Interviewer: We start with an antibody Fv against a cyanobacterial protein, the cytotoxic translational repressor of a toxin-antitoxin stability system.

Target: MILEARYSRSFLLDLRQLDRASFERVYEFVFFKFMQIERIQELPELHQLGAHPIFYRFRLDNYLVAIQVIGHFVKFLRILPLPDLNEP

Starting design: VH: EVQLVQSGAEVKKPGESLKISCQAFGYNSDKTGREWIRQMPGQGLEWIGLIYPFLEYINYNENFKGQATLSADKSSSTAYLQWSSLKASDTAMYFCARRLRISKYYDDNAYWGQGTMVTVSS VL: DVVMTQTPLSLPVTPGEPASISCTSGQSLVDSDGENTLHWYLQKPGQSPKLLIYKASNRQSGVPDRFSGSGSGTDFTLKISRVEAEDVGVYFCSQMRHSLRTFGQGTKLEIK

A model of the two together, with the target as the first chain:
């Protein structure tokens, strides 16, 4: 089915802080390429966060993108640098 | 039909300022980028910068910071290039182009405005 | 800034003969997806630049198959198998893999 994207304020702020190359890659994926995805399982390296089956993260370039999935709605929450997942 | 239409040619004196418009037609332009490039007479192309109006994300060529200012009016699908304190060496054709990287078949700078000739002479 | 160097800068060609233009960059143009982010444009007299080849080797829609691009990393070539009168103009290579978009100096193709 067609997924419908939503964007949190924190996600948009994270995006604006990226350098140009990273900005353009994430921006292109989130606002354009994502519209071609029919199921969240198509997202690269998708992993559930915690026990609740509505929070996930996936890999995009050198970043992890946190999302909330409820039905066909996908809300983009945060963009985290890949090294942050190795911190205690 | 995708089309970028720029404002008309201008003749300026040194020290004056410039504001060029670039209006987009035939697509939803607020989420795509708009790039500005200039070409001095008989010379190559120089990148000035780009703007993504949706997030107000602007990236300048360092060589033109302080001279060039990019802006956009999303309601009119129009991007603007402002240039302060013109010099004779700023005489050039100024182009806008669509920044779209979502398709490997239809992409990056495939659509350019017709150009705006700016002549700066005393 | 990534310097893009084109050779030759002037290219007089007899109609029907091949032409070849070289573009080299100071840094690799391979992106994180493994794509060569090098593009070729033609600016015909009095016109805006038009995209010919994207990502080193892909022809833009409507571009004749006598145009081909090749190369990888830092060294790229545009070839025209048989030059026609309509091919006159200035050819530019361009990159935006790195901090800002840069262009080669341009190659002016002329009919002898």
């Amino acid at each position: 089915m067609i997924l419908e994207a939503r964007y949190s304020r924190s996600f948009l702020l994270d995006l604006r802080q990226l350098d140009r190359a990273s900005f353009e890659r994430v921006y292109e994926f989130v606002f354009f390429k994502f519209m071609q995805i029919e199921r969240i399982q198509e997202l690269p390296e998708l992993h559930q966060l915690g026990a609740h089956p509505i929070f996930y993260r996936f890999r995009l370039d050198n970043y992890l993108v946190a999302i909330q999935v409820i039905g066909h709605f996908v809300k983009f929450l945060r963009i985290l640098p890949l090294p942050d997942l190795n911190e205690p | 039909e995708v089309q970028l239409v720029q404002s008309g040619a201008e003749v300026k004196k040194p020290g004056e300022s410039l504001k060029i418009s670039c209006q987009a037609f035939g697509y939803n332009s607020d989420k795509t980028g708009r790039e500005w490039i200039r070409q001095m007479p008989g010379q190559g192309l120089e990148w000035i910068g780009l703007i993504y109006p949706f997030l107000e994300y602007i990236n300048y060529n360092e060589n033109f910071k302080g001279q060039a200012t990019l802006s956009a009016d999303k309601s009119s699908s129009t991007a603007y290039l402002q240039w302060s304190s013109l010099k004779a060496s700023d005489t050039a054709m100024y182009f806008c182009a669509r920044r779209l990287r979502i398709s490997k078949y239809y992409d990056d700078n495939a659509y350019w405005g017709q150009g705006t000739m700016v002549t700066v002479s005393s | 800034d990534v310097v893009m160097t084109q050779t030759p800068l002037s290219l007089p060609v007899t109609p029907g003969e091949p032409a070849s233009i070289s573009c080299t960059s100071g840094q690799s143009l391979v992106d994180s997806d493994g794509e060569n982010t090098l593009h070729w444009y033609l600016q015909k007299p009095g016109q805006s630049p038009k995209l010919l080849i994207y990502k080193a080797s892909n022809r833009q829609s409507g571009v004749p198959d006598r145009f081909s691009g090749s190369g990888s990393g830092t060294d790229f070539t545009l070839k025209i198998s048989r030059v026609e009168a309509e091919d006159v103009g200035v050819y530019f290579c361009s990159q935006m893999r790195h901090s800002l978009r840069t262009f080669g100096q341009g190659t002016k193709l002329e009919i002898k």

How does it sit?

Designer: Every structure and outcome here is computed; nothing is measured. HC and LC mark the antibody's heavy and light chains, unprefixed residues are the target's, and numbering runs sequentially along each chain.

The site is mostly helical. In CDR-H2, HC L55 nestles among L12, L15, R16, F23 and Y27, flanked by HC Y52 and HC Y57. HC R99 pairs with E24, while the light chain meets R20, R25 and D61.

Interviewer: The first step is LC D33Y/M96Y. The aspartate forms a salt bridge with R25; the methionine touches R20 and hydrogen-bonds to it through the backbone. Is binding worse or better?

Designer: Worse, as predicted, so the start remains the incumbent, our best so far. LC Y33 rests against R25, but LC Y96 has no steady contact. Packing probably cannot replace the lost polar interactions.

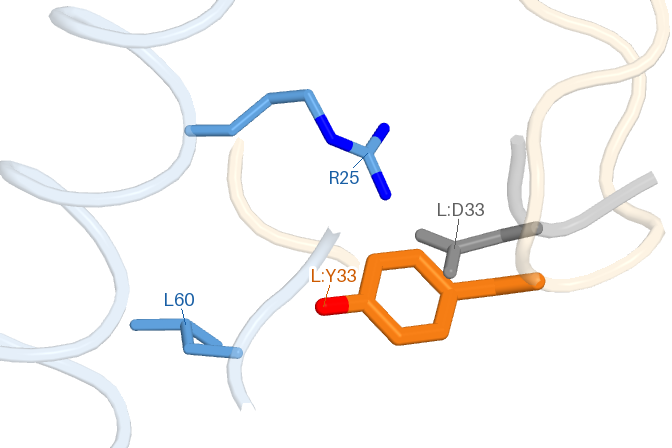
LC D33Y beside R25 and L60, with the old side chain gray, the new one orange and target residues blue. The close-ups each come from a single predicted structure, whose polar contacts are dashed; some don't hold up in repeat predictions, and the text doesn't count them.

Interviewer: HC K31 lies against F31 and F32, its backbone bonded to Y27, and HC N59 touches R20. Would I regret ordering HC K31F/N59E?

Designer: Probably; predicted binding gets much worse. No reliable pose emerges, so contacts cannot tell us why.

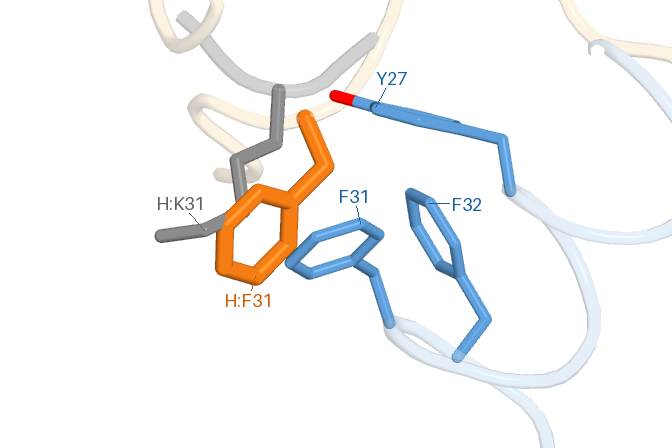
HC K31F with target Y27, F31 and F32.

Interviewer: HC Y57 contacts R16, R20 and F23 and hydrogen-bonds to the target backbone; HC I102 grazes E28. What's the verdict on HC Y57D/I102W?

Designer: Unfavourable, with weaker modelled binding. The aspartate gains a salt bridge to R20, and the tryptophan reaches E28, F29 and K33. That apparently fails to repay losing the tyrosine's backbone bonds and the bond from HC Y52 to E24.

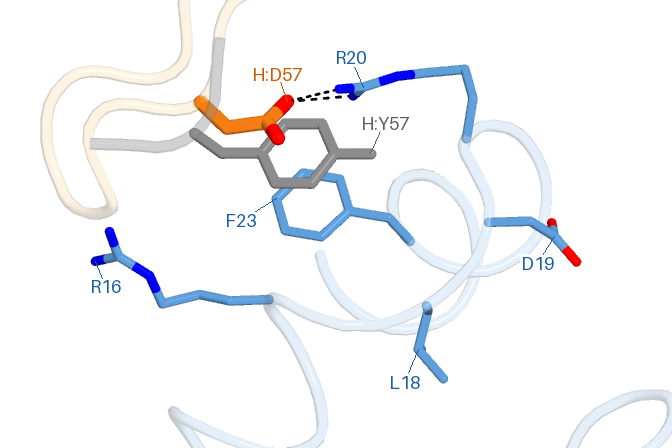
HC Y57D with target R16, L18, R20 and F23.

Interviewer: HC E56 only brushes R16, and LC R101 has no steady target contact. Does HC E56L/LC R101K bring stronger binding than the incumbent's?

Designer: Yes, stronger binding is predicted, making this the incumbent. Neither new side chain adds a contact, but HC S103 gains a hydrogen bond to E28 and LC S99 one to the R20 backbone, while HC Y57 lets go of R20. The benefit may be indirect, through loop adjustments, and neither substitution can claim it alone.

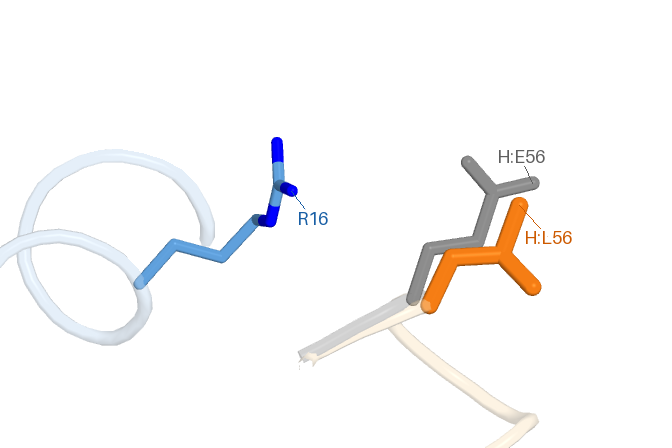
HC E56L with target R16.

Interviewer: HC Y57 now rests on R16 and F23, and LC D33 still pairs with R25. Is binding better or worse with HC Y57F/LC D33L?

Designer: Worse, by prediction. The phenylalanine touches R20 and F23, while the leucine hardly reaches R25. Removing the negative charge beside that arginine is a plausible cost, though the missing hydroxyl may matter too.

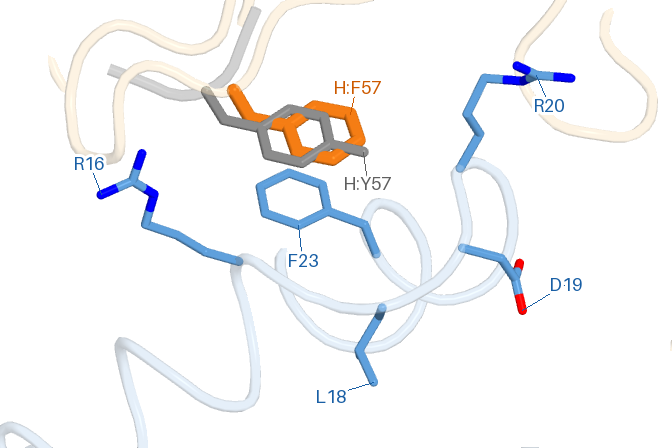
HC Y57F with target R16, R20 and F23.

Interviewer: HC Y52R/Y57L replaces that same tyrosine and HC Y52, which lies against F23, E24 and Y27 and hydrogen-bonds to E24. Would I regret that order?

Designer: Probably; computed binding falls sharply, with no dependable pose. Arginine might seem a natural partner for E24, but I suspect this helical surface needs the broad, rigid faces of the rings.

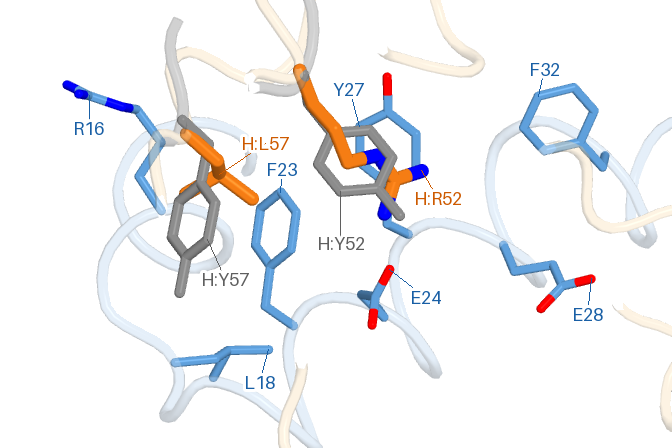
HC Y52R/Y57L laid onto the earlier design's pose, near target R16, F23, E24 and Y27.

Interviewer: What's the verdict on HC Y57F/I102T? In the incumbent, the tyrosine touches R16 and F23, and the isoleucine E24.

Designer: Unfavourable: expected binding weakens. The phenylalanine meets R20 and F23, and the threonine only skims F32. HC S103 loses E28 and HC R101 loses F32, so a loosened CDR-H3 may contribute.

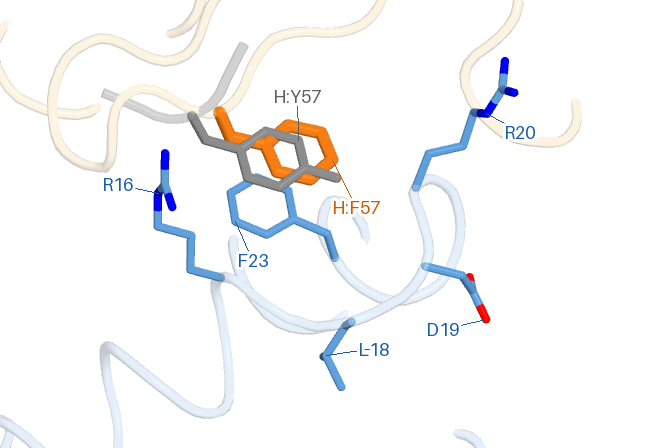
HC Y57F among target R16, L18, D19, R20 and F23.

Interviewer: LC S99 touches and hydrogen-bonds to both R20 and E24. With the tyrosine still on R16 and F23, does HC Y57F/LC S99F strengthen binding?

Designer: No, modelled binding weakens. HC F57 keeps those neighbours and LC F99 meets R20 and F23, but the pose shifts: HC Y52 loses E24, and HC L55 loses L12. A bulky ring in a small polar residue's place may displace them.

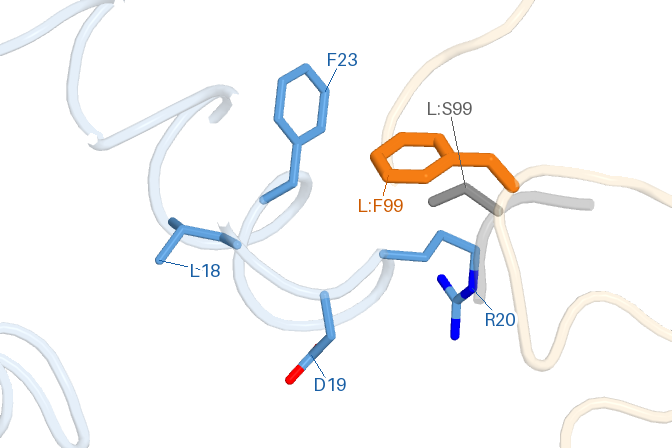
LC S99F near target L18, D19, R20 and F23, with the old binder laid onto the new pose.

Interviewer: Next is HC D30E/K31E/L55H with LC S99V. HC D30 grazes Y27, HC K31 contacts Y27 and F31, HC L55 fills the patch around L15 and F23, and LC S99 holds R20 and E24. Worse or better?

Designer: Far worse in predicted binding, and in a different pose. HC H55 moves to F31 and F32, HC E31 touches F32, LC V99 touches F23, and HC E30 has no lasting contact. Polar histidine plausibly suits the leucine's greasy patch poorly, although any of the four could contribute.

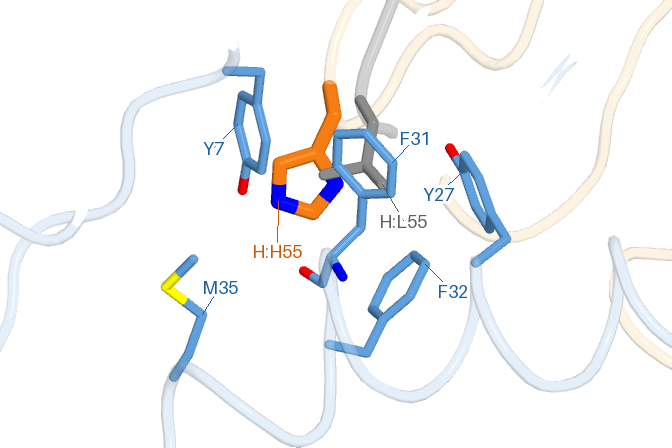
HC L55H near target Y27, F31 and F32, with the old binder laid onto the new pose.

Interviewer: Would I regret ordering HC K31L/T32Y/Y105F/Y106I? The lysine contacts Y27 and F31, the threonine brushes F32, HC Y105 touches K33, and HC Y106 has no steady partner.

Designer: No, it improves predicted binding and becomes the incumbent. HC L31 keeps the backbone bond to Y27 and lies against Y27, F31 and F32. HC Y32 meets F32, HC I106 meets E28 and F32, and HC F105 reaches Q36. HC Y57 also regains R20. Burying more of the aromatic patch around F32 probably helps, but the credit belongs to the whole set.

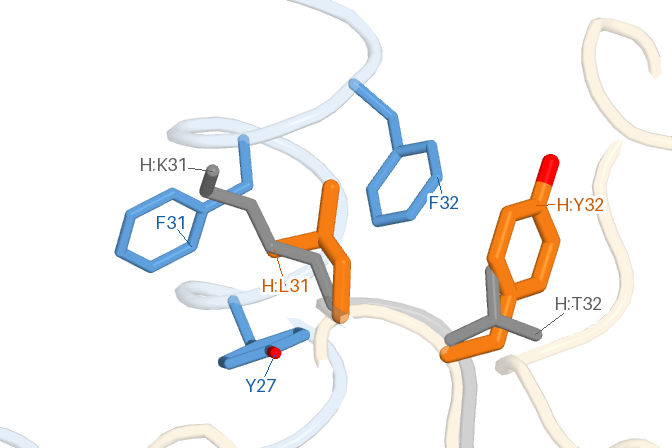
HC K31L/T32Y with target Y27, F31 and F32.

Interviewer: HC R101 lies along E24, R25 and E28, forming a salt bridge with E28 but sitting near positive R25 and K33. LC M96 holds R20. What's the verdict on HC R101E/LC M96E?

Designer: Unfavourable, with weaker computed binding. HC E101 now faces the like charge of E28, and LC E96 makes no stable contact. Turning a salt bridge into repulsion is a likely cost.

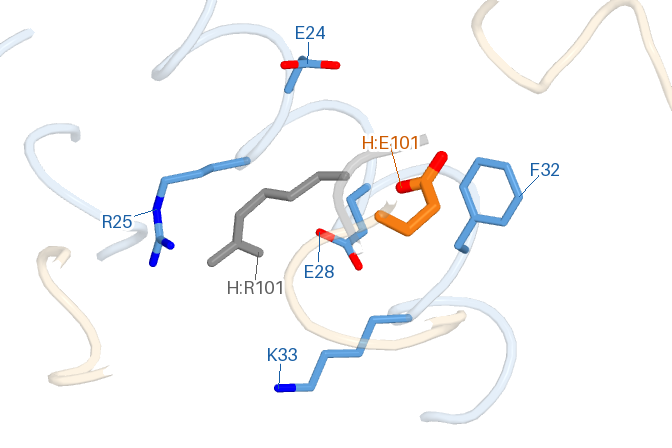
HC R101E with target E24, R25, E28 and K33.

Interviewer: HC R101Y/F105N replaces that E28-paired arginine and the phenylalanine on Q36. Does it bind more strongly than the incumbent?

Designer: No, binding is predicted to weaken. The tyrosine still touches E24 and R25 but cannot form the salt bridge, and the asparagine merely grazes E28. HC Y57 also loses bonds to the target backbone. These polar losses may outweigh the retained packing.

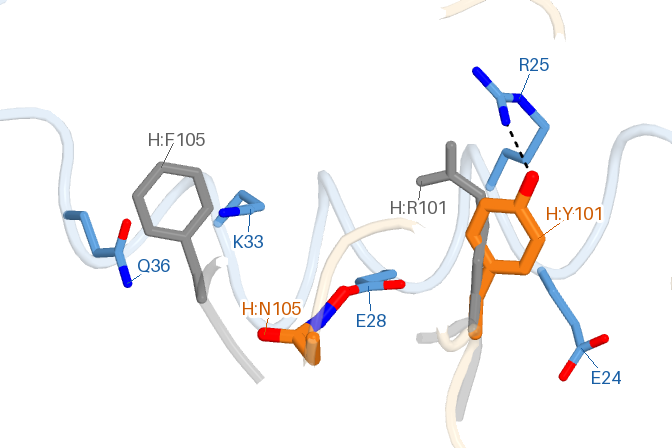
HC R101Y/F105N with target E24, R25, E28 and Q36.

Interviewer: HC Y57 now contacts R16, R20 and F23 and bonds to the backbone of L18, D19 and R20; HC F105 touches Q36. Is HC Y57W/F105L worse or better?

Designer: Worse, as modelled. Tryptophan keeps the packing but bonds to the R16 backbone instead, and the leucine loses Q36. Either the altered hydrogen bonding or that lost contact could account for it.

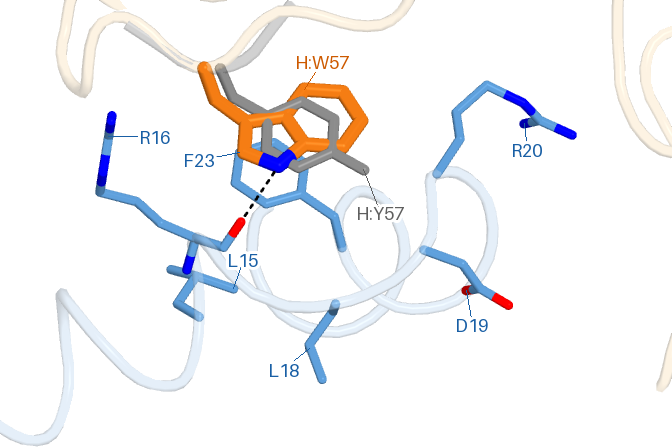
HC Y57W with target R16, L18, D19, R20 and F23.

Interviewer: HC Y57F/R101H changes that backbone-bonded tyrosine and the arginine paired with E28. Is it an order I'd regret?

Designer: Probably; expected binding drops. Phenylalanine stays on R20 and F23 but has no hydroxyl to bond with, and the shorter, mostly neutral histidine scarcely reaches E24 and E28. Both seem to give up useful polar contacts.

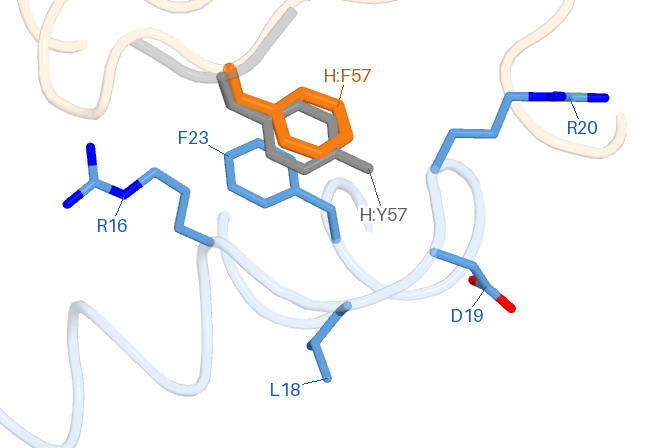
HC Y57F beside target R16, L18, D19, R20 and F23.

Interviewer: What's the verdict on HC D30E/Y52T/L55V/Y57D? The aspartate brushes Y27, while the other three surround F23 and also contact R16, E24 and Y27 between them.

Designer: Strongly unfavourable for predicted binding, and no pose is trustworthy. Shrinking three central side chains together presumably strips away too much packing.

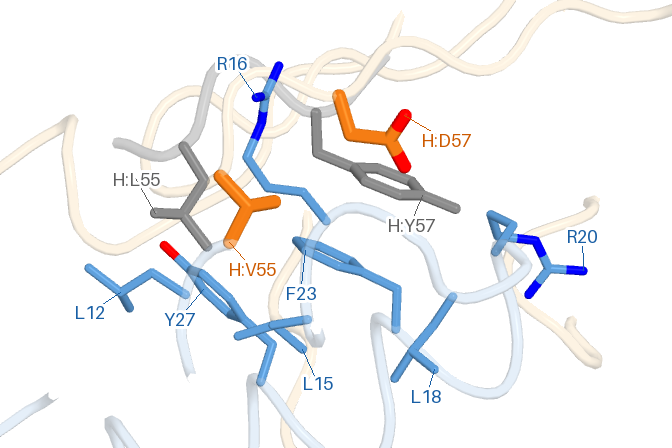
HC L55V/Y57D laid onto the earlier design's pose, near target L12, L15, R16, R20, F23 and Y27.

Interviewer: HC L55V/Y57K/R99G with LC D31E changes two residues on R16 and F23, the arginine paired with E24, and an aspartate now lacking steady contact. Does stronger binding result?

Designer: No, modelled binding weakens greatly. Without a settled pose I can only infer why: lysine brings positive charge toward R16 and R20, valine has less reach, and glycine removes a salt bridge.

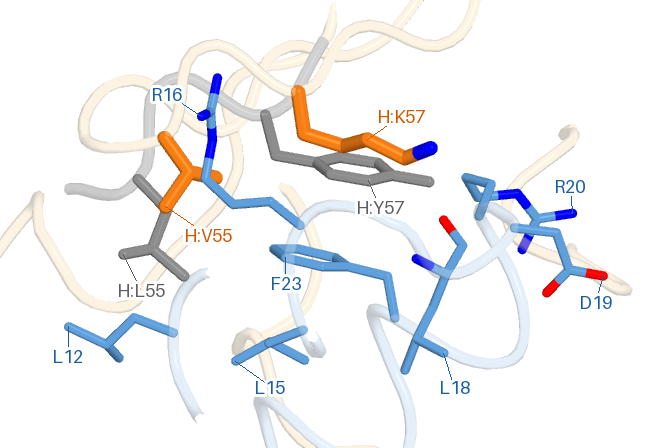
HC L55V/Y57K laid onto the earlier design's pose, near target L12, L15, R16, R20 and F23.

Interviewer: HC Y52 sits against F23, E24 and Y27, bonding to E24, and HC F54 touches F31. Is binding worse or better with HC Y52I/F54Y?

Designer: Much worse, by prediction, with no convincing pose. Losing the tyrosine's ring and hydroxyl would fit the other steps that replace HC Y52, though HC F54Y cannot be cleared.

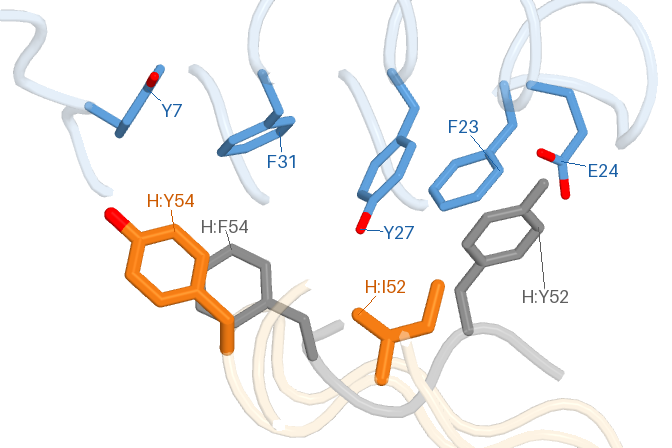
HC Y52I/F54Y with target F23, E24, Y27 and F31.

Interviewer: Which design comes out best overall?

Designer: The one carrying HC K31L/T32Y/E56L/Y105F/Y106I and LC R101K. Its predicted binding is far better than the start's, and its interface is modelled with confidence.

Final design: VH: EVQLVQSGAEVKKPGESLKISCQAFGYNSDLYGREWIRQMPGQGLEWIGLIYPFLLYINYNENFKGQATLSADKSSSTAYLQWSSLKASDTAMYFCARRLRISKFIDDNAYWGQGTMVTVSS VL: DVVMTQTPLSLPVTPGEPASISCTSGQSLVDSDGENTLHWYLQKPGQSPKLLIYKASNRQSGVPDRFSGSGSGTDFTLKISRVEAEDVGVYFCSQMRHSLKTFGQGTKLEIK

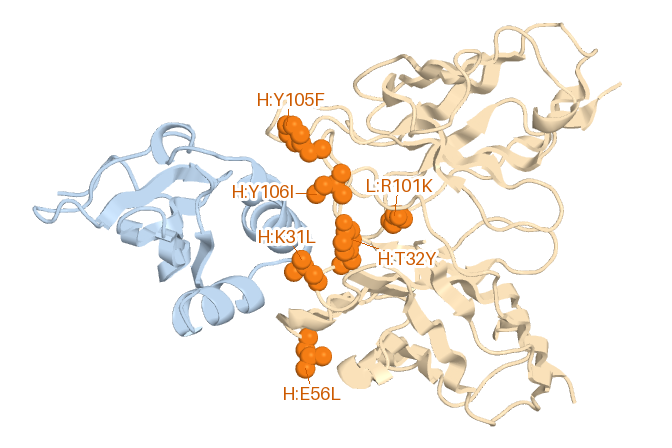
The whole final complex, with the target pale blue, the binder pale orange and side chains that differ from the start as orange spheres.

Interviewer: So what does this target want from a binder?

Designer: Substitutions always come in groups here, so each position's preference is an inference. The predictions favour a CDR-H2 core around F23: tyrosine at HC 52 to pack and bond to E24, leucine at HC 55 for the hydrophobic patch, and tyrosine at HC 57 to reach the backbone from L18 to R20. They also favour hydrophobic or aromatic side chains at HC 31, 32 and 106 around F32, arginines at HC 99 and 101 opposite E24 and E28, and methionine at LC 96 and a small serine at LC 99 beside R20.

They argue against shrinking or charging the core, swapping HC Y57 even for another aromatic, putting hydrophobic residues at LC 33 beside R25, and placing an acid opposite E28. The predicted gains come from changing lightly engaged positions around the rim while the core stays intact.